Target, a CinA C-terminal domain-containing protein: MLATKVVQQLSSRGETLAFCESLSAGLASATIAQVPGASAVLRGGLITYATDLKVALAHVPQELVDEYGVVSPETAVAMAKGTRWVCDATWAVSLTGVAGPDSQEGHPVGEVFIACAGPDGVGVIRAQHPNGQELLHGDRNEIRTQAVDRALELLLNCL

Starting nanobody, numbered sequentially along its chain: EVQLLESGGGEVQPGGSLRLSCAASGFTFSSYAMSWYRQAPGKQREWVSTIVDDGRTYYAESVKGRFTISRDNAKNTLYLQMSSLRAEDTAVYYCAKGQGPVVVGWSNLYDYWGQGTLVTVKP

The predicted pose of the binder on its target:
């Protein structure tokens, strides 16, 4: 549903998309790829699950990771900007956060930052549950699915 | 109902300072990201600065080091301290309420807007 709208809108605009995925580990890209016509829109993505891959692949500055950690709006922004450049995409969306069951860097399970970089700038949110709760919740797969939904919603609000 | 009322605009000389205020009501102020945007004549509305629920601040590159956003949650008031003002800072400045506690950058993620306050930096 969301993915169909993303593909339709980007296709009608002649624009492309890439993802930088930490906790979602390819789920956002795969969700877009399910849609017929995705090949005109989806450039690809980077799976930067390990911290050092955020630096090596997405060109996140090491000093940014050192200062803010990987679960932060600053790192999410850098992931999106770097991926937009690397993948030569019109839009790039990044996802980084804590799927659980353990916390990470002192951040609670369900804290996920999502950034969208486009031609006119970048935006970042902390993903919120649709019922109004501040953080995403559920088991690992539920949190990852919720994060992807919030990422596609963020992108649609930017188009 | 949600209301955002900006004040503090006016005319200043280049290099001058102004402090803008935005009085907020009708929602739990401390629970939402708050932003300043501006719109110069003939231009699109431009993001200036955001303060999120936990007090972290973010700035557009064009104002970084010159503007300071702050909030007083006890008074439900958002502030923008502007220093070293330049002619290109001339614009109507808008206060905006985010849709959630951490929202930065994209105006479509802001659901309520004030009427604006005019800042004019004389040539």
């Amino acid at each position: 549903m969301l993915a169909t709208k993303v593909v339709q809108q980007l296709s009608s605009r002649g624009e492309t998309l890439a993802f930088c995925e930490s906790l979602s580990a390819g789920l956002a890209s795969a969700t877009i790829a399910q849609v017929p016509g995705a090949s005109a829109v989806l450039r690809g993505g980077l799976i930067t699950y390990a911290t050092d891959l955020k630096v090596a692949l997405a060109h996140v500055p090491q000093e940014l990771v050192d200062e803010y950690g990987v679960v932060s709006p600053e790192t999410a922004v850098a992931m999106a900007k770097g991926t937009r450049w690397v993948c030569d995409a019109t839009w790039a969306v990044s996802l980084t956060g804590v799927a659980g069951p353990d916390s990470q860097e002192g951040h609670p399970v369900g804290e996920v930052f999502i950034a969208c970089a486009g031609p006119d700038g970048v935006g970042v949110i902390r993903a919120q549950h649709p019922n109004g709760q501040e953080l995403l919740h559920g088991d690992r797969n539920e949190i990852r699915t919720q994060a992807v939904d919030r990422a596609l919603e963020l992108l649609l609000n930017c188009l | 109902e949600v209301q955002l009322l900006e004040s503090g605009g006016g005319e200043v000389q280049p290099g001058g300072s102004l402090r803008l205020s935005c009085a907020a009501s009708g929602f739990t102020f401390s629970s939402y990201a708050m932003s300043w945007y501006r719109q110069a004549p003939g231009k699109q509305r431009e993001w200036v600065s955001t303060i999120v629920d936990d007090g972290r601040t973010y700035y557009a590159e064009s104002v970084k080091g010159r503007f300071t956003i702050s909030r007083d949650n006890a008074k439900n008031t958002l502030y923008l301290q502007m220093s070293s003002l330049r002619a290109e800072d001339t614009a109507v400045y808008y206060c905006a309420k985010g849709q959630g506690p951490v929202v930065v950058g994209w105006s479509n993620l802001y659901d309520y807007w004030g009427q604006g306050t005019l800042v004019t930096v004389k040539p």

All structures and outcomes here are computed predictions, not experimental measurements.

How does predicted binding shift, if at all, with the nanobody variant p.Tyr58Lys + p.Gly100Asp + p.Asn108Thr?

Prediction: It shifts downward, so the starting design stays. In that design, Tyr58 in CDR2 rests against target Glu74. In CDR3, Gly100 grazes target Gln128, and Asn108 hydrogen-bonds to the backbone of target Asn157. The variant has no reliably modelled position on the target, so contacts cannot show which substitution hurts.

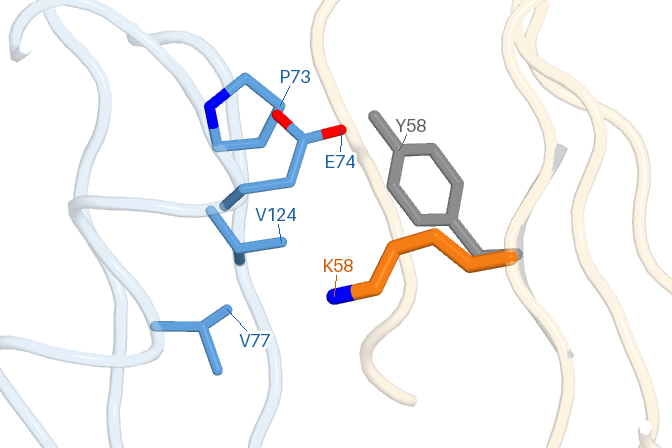
Binder p.Tyr58Lys, overlaid on the earlier pose near target Pro73 and Glu74, with the old side chain gray, the new one orange and target residues blue. In every panel, a dashed line is a polar contact in that particular model; the text follows the consensus of the predictions, so the two can differ.

Does p.Val104Asn + p.Gly105Asn + p.Trp106Phe leave modelled binding better or worse than in the best design so far?

Prediction: Worse. Originally, this CDR3 stretch follows a target strand: Val104 pairs backbones with target Val124 and packs against it, while Trp106 covers a patch including target Cys116, Val122 and Cys158. The variant's placement is uncertain. Polar asparagine may be a poor partner for target Val124, though its effect is not isolated.

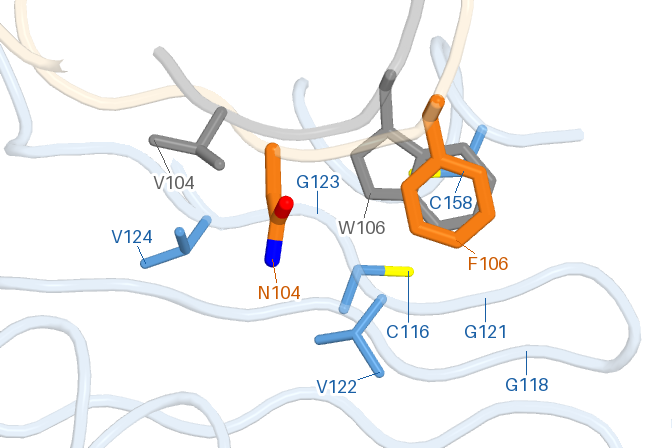
Binder p.Trp106Phe and p.Val104Asn near target Cys116, Val122, Val124 and Cys158.

Gain, loss or no change in predicted binding from p.Trp106Phe + p.Asn108Thr?

Prediction: Gain, and both substitutions carry forward. Binder Phe106 gives up tryptophan's contacts with target Trp91 and Gly121 but retains Cys116, Val122, Gly123 and Cys158, suggesting that a smaller ring suffices for this largely nonpolar patch. Binder Thr108 preserves the hydrogen bond to the backbone of target Asn157. Each substitution has already appeared in a losing variant, so a combination's result need not apply to its members.

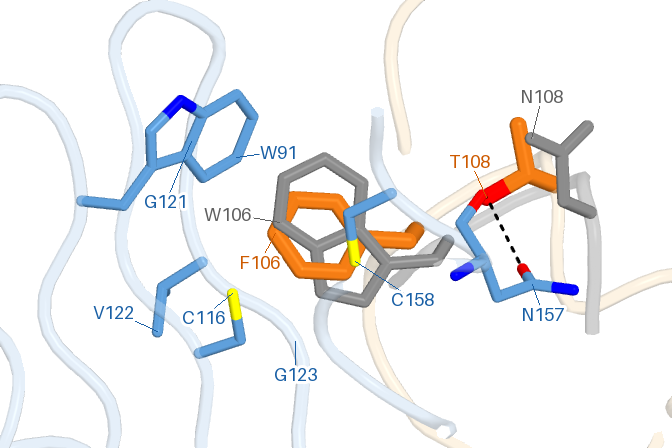
Binder p.Trp106Phe and p.Asn108Thr near target Trp91, Cys116, Asn157 and Cys158.

Is the effect of p.Val102Gln + p.Thr108Pro + p.Leu109Trp on computed affinity positive, negative or null?

Prediction: Strongly negative. Beforehand, binder Val102 pairs backbones with target Arg126, Thr108 bonds to target Asn157, and Leu109 leans on the target helix at Leu154 and Asn157. No dependable arrangement emerges afterward. Proline has neither a hydroxyl nor a backbone NH to donate a hydrogen bond, and tryptophan may crowd the helix.

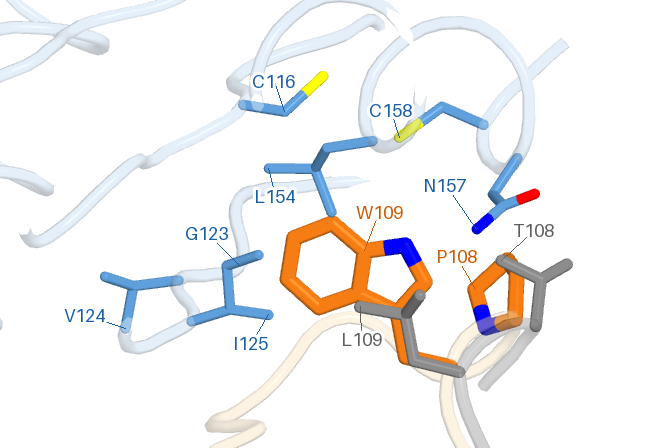
Binder p.Leu109Trp and p.Thr108Pro near target Ile125, Leu154 and Asn157.

Would p.Gly105Lys + p.Phe106Asn be expected to make binding worse or better?

Prediction: Much worse. Binder Gly105 skims target Val122 and Gly123, beside the patch that Phe106 covers. The variant cannot be placed with confidence. Asparagine probably replaces the ring's nonpolar surface poorly, while lysine adds bulk where the loop may need glycine's flexibility.

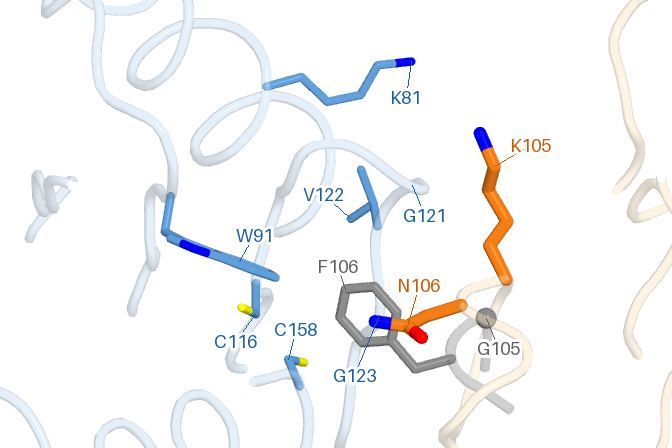
Binder p.Phe106Asn and p.Gly105Lys near target Cys116, Val122, Gly123 and Cys158.

Which way, if any, does predicted binding move with p.Arg56Tyr + p.Gly105Ile + p.Phe106Asn?

Prediction: Sharply downward. The substitutions remove the charge behind binder Arg56's salt bridge to target Glu74, and again replace the glycine and ring beside target Val122 and Gly123. The new contacts are uncertain, but the resemblance to the previous variant points toward binder positions 105 and 106.

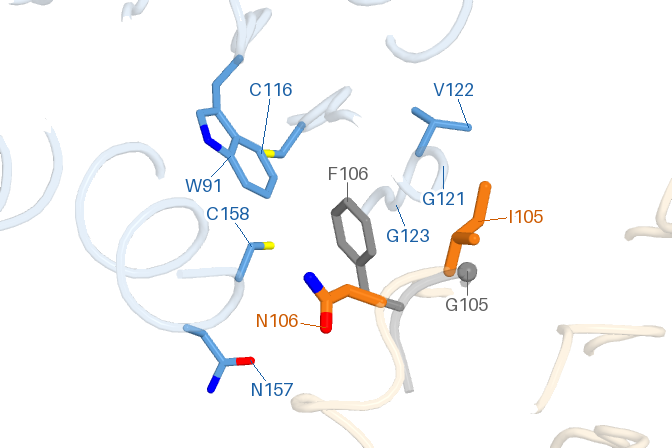
Binder p.Phe106Asn and p.Gly105Ile, overlaid on the earlier pose near target Cys116, Val122 and Gly123.

Is modelled binding better or worse after p.Tyr58Arg + p.Phe106Ile + p.Leu109Asp?

Prediction: Far worse. In the best design so far, Tyr58 meets target Pro73, Phe106 covers the target's cysteine patch, and Leu109 touches target Leu154. Changing all three leaves no trustworthy pose. Burying aspartate's charge against a leucine is plausibly costly, and branched isoleucine may not reproduce a flat ring's fit.

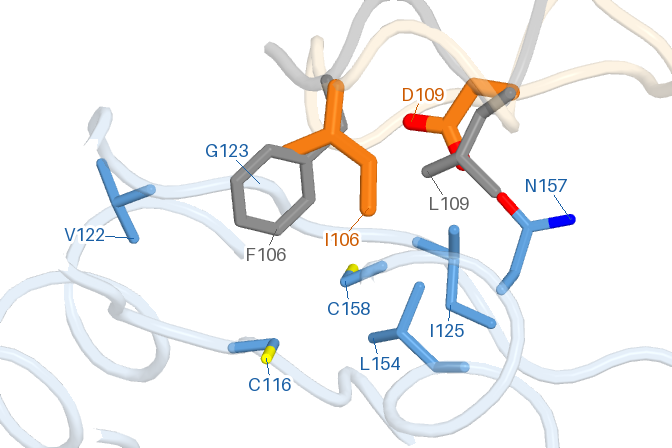
Binder p.Phe106Ile and p.Leu109Asp, overlaid on the earlier pose near target Cys116, Leu154 and Cys158.

Does p.Arg56Leu + p.Pro101Ala + p.Val102Phe bring a gain, a loss or no change in computed affinity?

Prediction: A large gain, and all three substitutions are kept. Binder Phe102 retains the backbone pairing and packing with target Arg126 and now also reaches Pro73, Phe113 and Ile125, a hydrophobic cluster that should suit its ring. Binder Ala101 makes a backbone hydrogen bond to target Gln128, where proline only packs.

Further along the binder, Thr108 adds a backbone bond to target Asn157, and Leu109 trades target Asn157 for Ile125. Binder Leu56 has no lasting contact, so the salt bridge to target Glu74 appears dispensable here. The new ring is an attractive explanation, but the credit belongs to the combination.

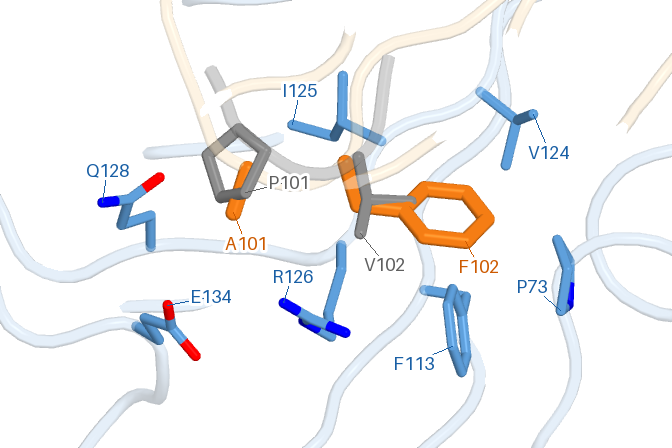
Binder p.Val102Phe and p.Pro101Ala near target Pro73, Phe113, Ile125, Arg126 and Gln128.

Positive, negative or null: what does p.Phe102Ile + p.Val103Ile + p.Thr108Asn do to predicted affinity?

Prediction: The effect is strongly negative. The variant removes binder Phe102's ring from the hydrophobic cluster, enlarges Val103 where it touches target Ile125, and replaces the threonine bonded to target Asn157. Its pose is unresolved, so poorer filling of the cluster is only a possible cause.

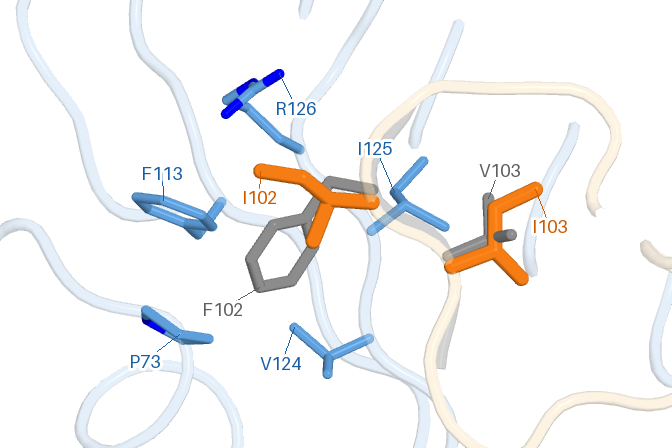
Binder p.Phe102Ile and p.Val103Ile, overlaid on the earlier pose near target Pro73, Phe113 and Ile125.

Hypothetically, would p.Ala101Pro + p.Thr108Asn make modelled binding worse or better?

Prediction: Worse. Binder Pro101 touches target Gln128 without alanine's hydrogen bond, consistent with proline's missing backbone NH. Binder Asn108 keeps the bond to target Asn157's backbone but loses threonine's other bonds to that residue, and Leu109 slips from target Ile125 back to Asn157. Reduced hydrogen bonding at both sites may explain the decline.

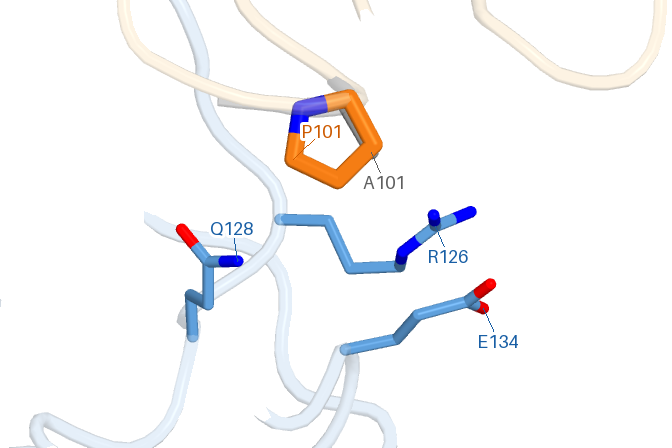
Binder p.Ala101Pro near target Arg126, Gln128 and Glu134.

How, if at all, does p.Asp53Glu + p.Tyr58Thr + p.Thr108Ser shift predicted binding?

Prediction: Steeply downward. In CDR2, Glu53 keeps aspartate's salt bridge with target Arg126 and its closeness to negatively charged Glu134, but Thr58 loses tyrosine's contact with target Pro73. Binder Ser108 holds target Asn157 with less hydrogen bonding, and Ala101's bond to target Gln128 disappears. These losses may add up, even though two of the substitutions look conservative.

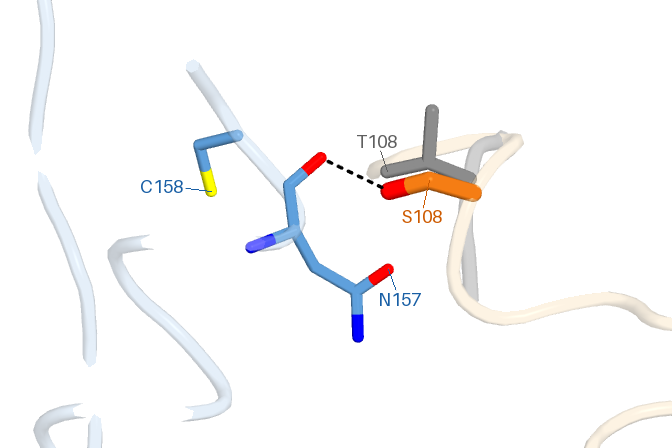
Binder p.Thr108Ser near target Asn157 and Cys158.

Does p.Asp54Ser + p.Gln99Leu + p.Val104Ile leave expected binding better or worse than in the best design so far?

Prediction: Better, and all three carry forward. The contacts do not explain why. Before and after, binder position 54 has no consistent partner, position 99 only brushes target Asn157, and position 104 pairs backbones with target Val124 and packs against it. Isoleucine's extra carbon might improve that packing, but this is conjecture.

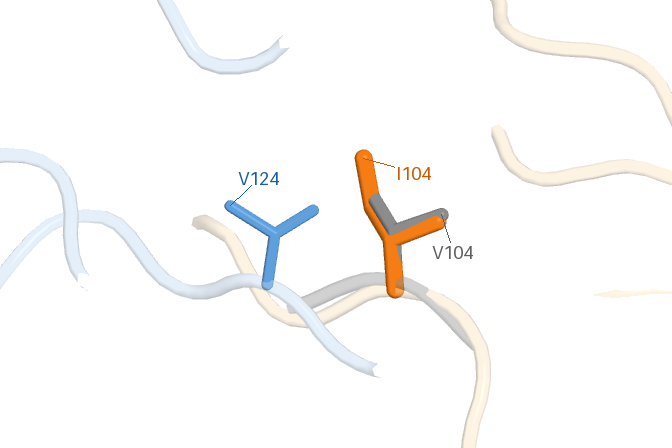
Binder p.Val104Ile beside target Val124.

Gain, loss or no change in modelled affinity from p.Ala101Tyr + p.Phe102Val + p.Thr108Asn?

Prediction: A large loss. The pose shifts: binder Tyr101 takes over the backbone pairing with target Arg126, and Val103 pairs with target Val124, as though the strand has slipped by one residue. Binder Val102 only grazes target Val124 and Ile125, losing the ring's reach to Pro73 and Phe113. Binder Asn108 again bonds less extensively to target Asn157. Backbone pairing alone seems insufficient without well-placed side chains.

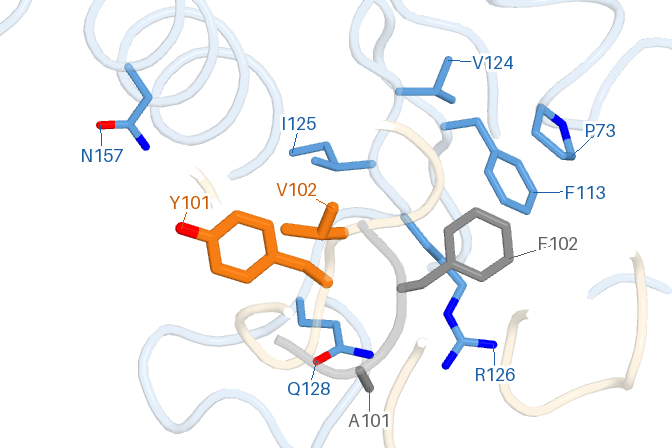
Binder p.Phe102Val and p.Ala101Tyr near target Pro73, Phe113, Ile125 and Arg126.

Is the computed effect of p.Leu99Gln + p.Ile104Val + p.Thr108Asn on affinity positive, negative or null?

Prediction: Negative. Binder positions 99 and 104 keep their respective contacts with target Asn157 and Val124, but Asn108 retains only the bond to target Asn157's backbone. Binder Tyr58 also leaves target Pro73, and Leu109 leaves target Ile125. That last loss recurs with Asn108, suggesting that threonine helps seat its neighbor.

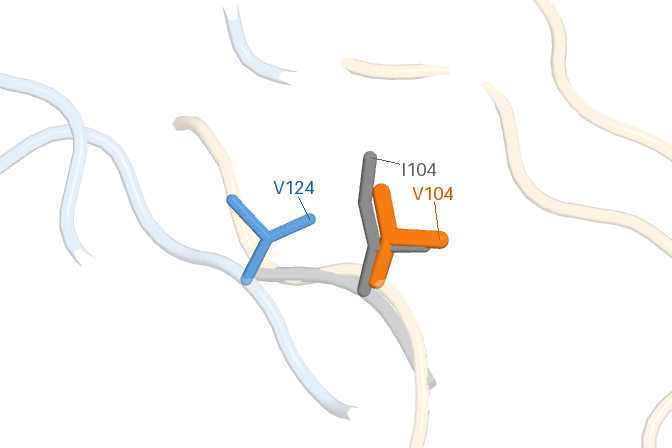
Binder p.Ile104Val beside target Val124.

Would p.Ile104Phe + p.Phe106Tyr + p.Leu109Glu make predicted binding worse or better?

Prediction: Much worse. In the best design so far, Ile104 lies against target Val124, Phe106 on the cysteine patch, and Leu109 against target Ile125 and Leu154. The variant yields no convincing placement. Added bulk, a hydroxyl and a negative charge, respectively, could each disturb these nonpolar contacts.

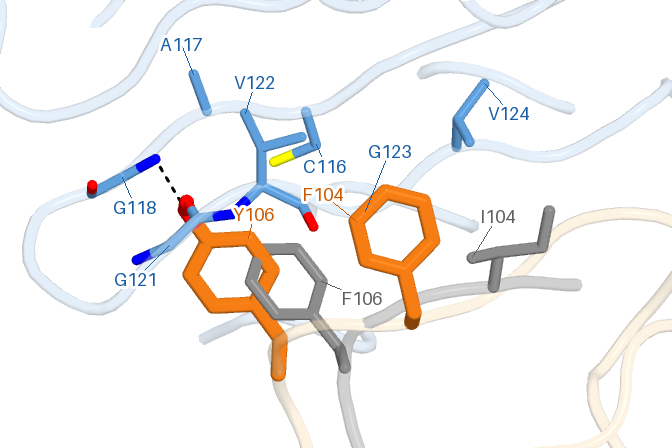
Binder p.Phe106Tyr and p.Ile104Phe near target Cys116, Gly118, Val122 and Val124.

What shift in modelled binding, if any, follows p.Asp53Glu + p.Ile104Leu + p.Phe106Tyr?

Prediction: A large downward one. Binder Leu104 preserves the contacts with target Val124. Binder Tyr106 gains hydrogen bonds to the target backbone at Gly118, Gly121 and Val122 and touches Trp91, but leaves Cys116. Meanwhile, binder Glu53 loses the salt bridge to target Arg126 while staying near like-charged Glu134, Thr108 loses some bonding to target Asn157, and Leu109 exchanges target Ile125 for Gly123. The new hydrogen bonds apparently fail to offset these disruptions.

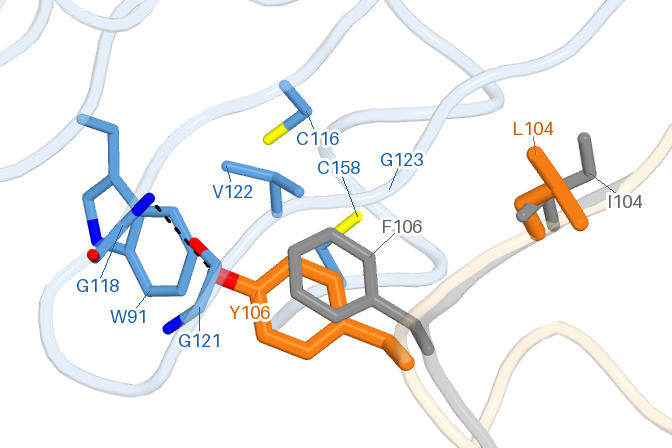
Binder p.Phe106Tyr and p.Ile104Leu with target Trp91, Cys116, Gly118, Gly121 and Val122.

The best design overall carries p.Asp54Ser + p.Arg56Leu + p.Gln99Leu + p.Pro101Ala + p.Val102Phe + p.Val104Ile + p.Trp106Phe + p.Asn108Thr. It is predicted to bind far better than the starting nanobody, with a confidently modelled interface.

Its sequence: EVQLLESGGGEVQPGGSLRLSCAASGFTFSSYAMSWYRQAPGKQREWVSTIVDSGLTYYAESVKGRFTISRDNAKNTLYLQMSSLRAEDTAVYYCAKGLGAFVIGFSTLYDYWGQGTLVTVKP

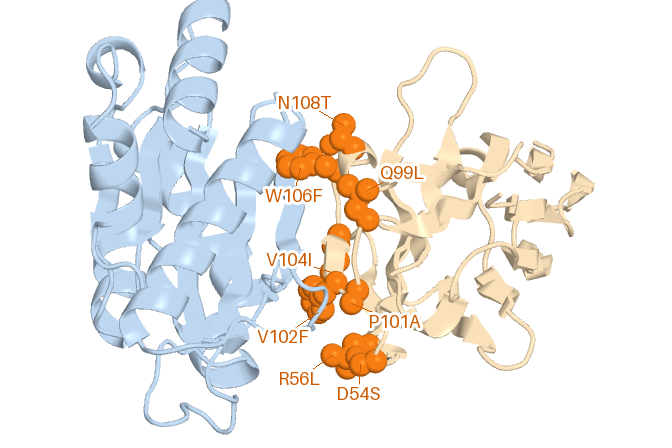
The whole final complex, with the target pale blue, the binder pale orange and side chains that differ from the start as orange spheres.

Against this target, the predictions favor a CDR3 whose positions 102 and 104 pair backbones with target Arg126 and Val124, surrounded by fitted nonpolar side chains. Binder Phe102 reaches target Pro73, Phe113 and Ile125; Val103 and Ile104 lie along the strand; Phe106 covers target Cys116 and Cys158; and Leu109 meets target Ile125 and Leu154. For hydrogen bonding, they favor small Ala101 beside target Gln128 and Thr108 beside target Asn157. In CDR2, they favor keeping acidic Asp53 against target Arg126 and aromatic Tyr58 against target Pro73.

The disfavored binder variants put charge or extra bulk at 109, remove the ring at 102, replace Gly105, lengthen Asp53, use asparagine, isoleucine or tyrosine at 106, or exchange Thr108 for asparagine, serine or proline. Because every variant combines substitutions, each of these preferences remains an inference.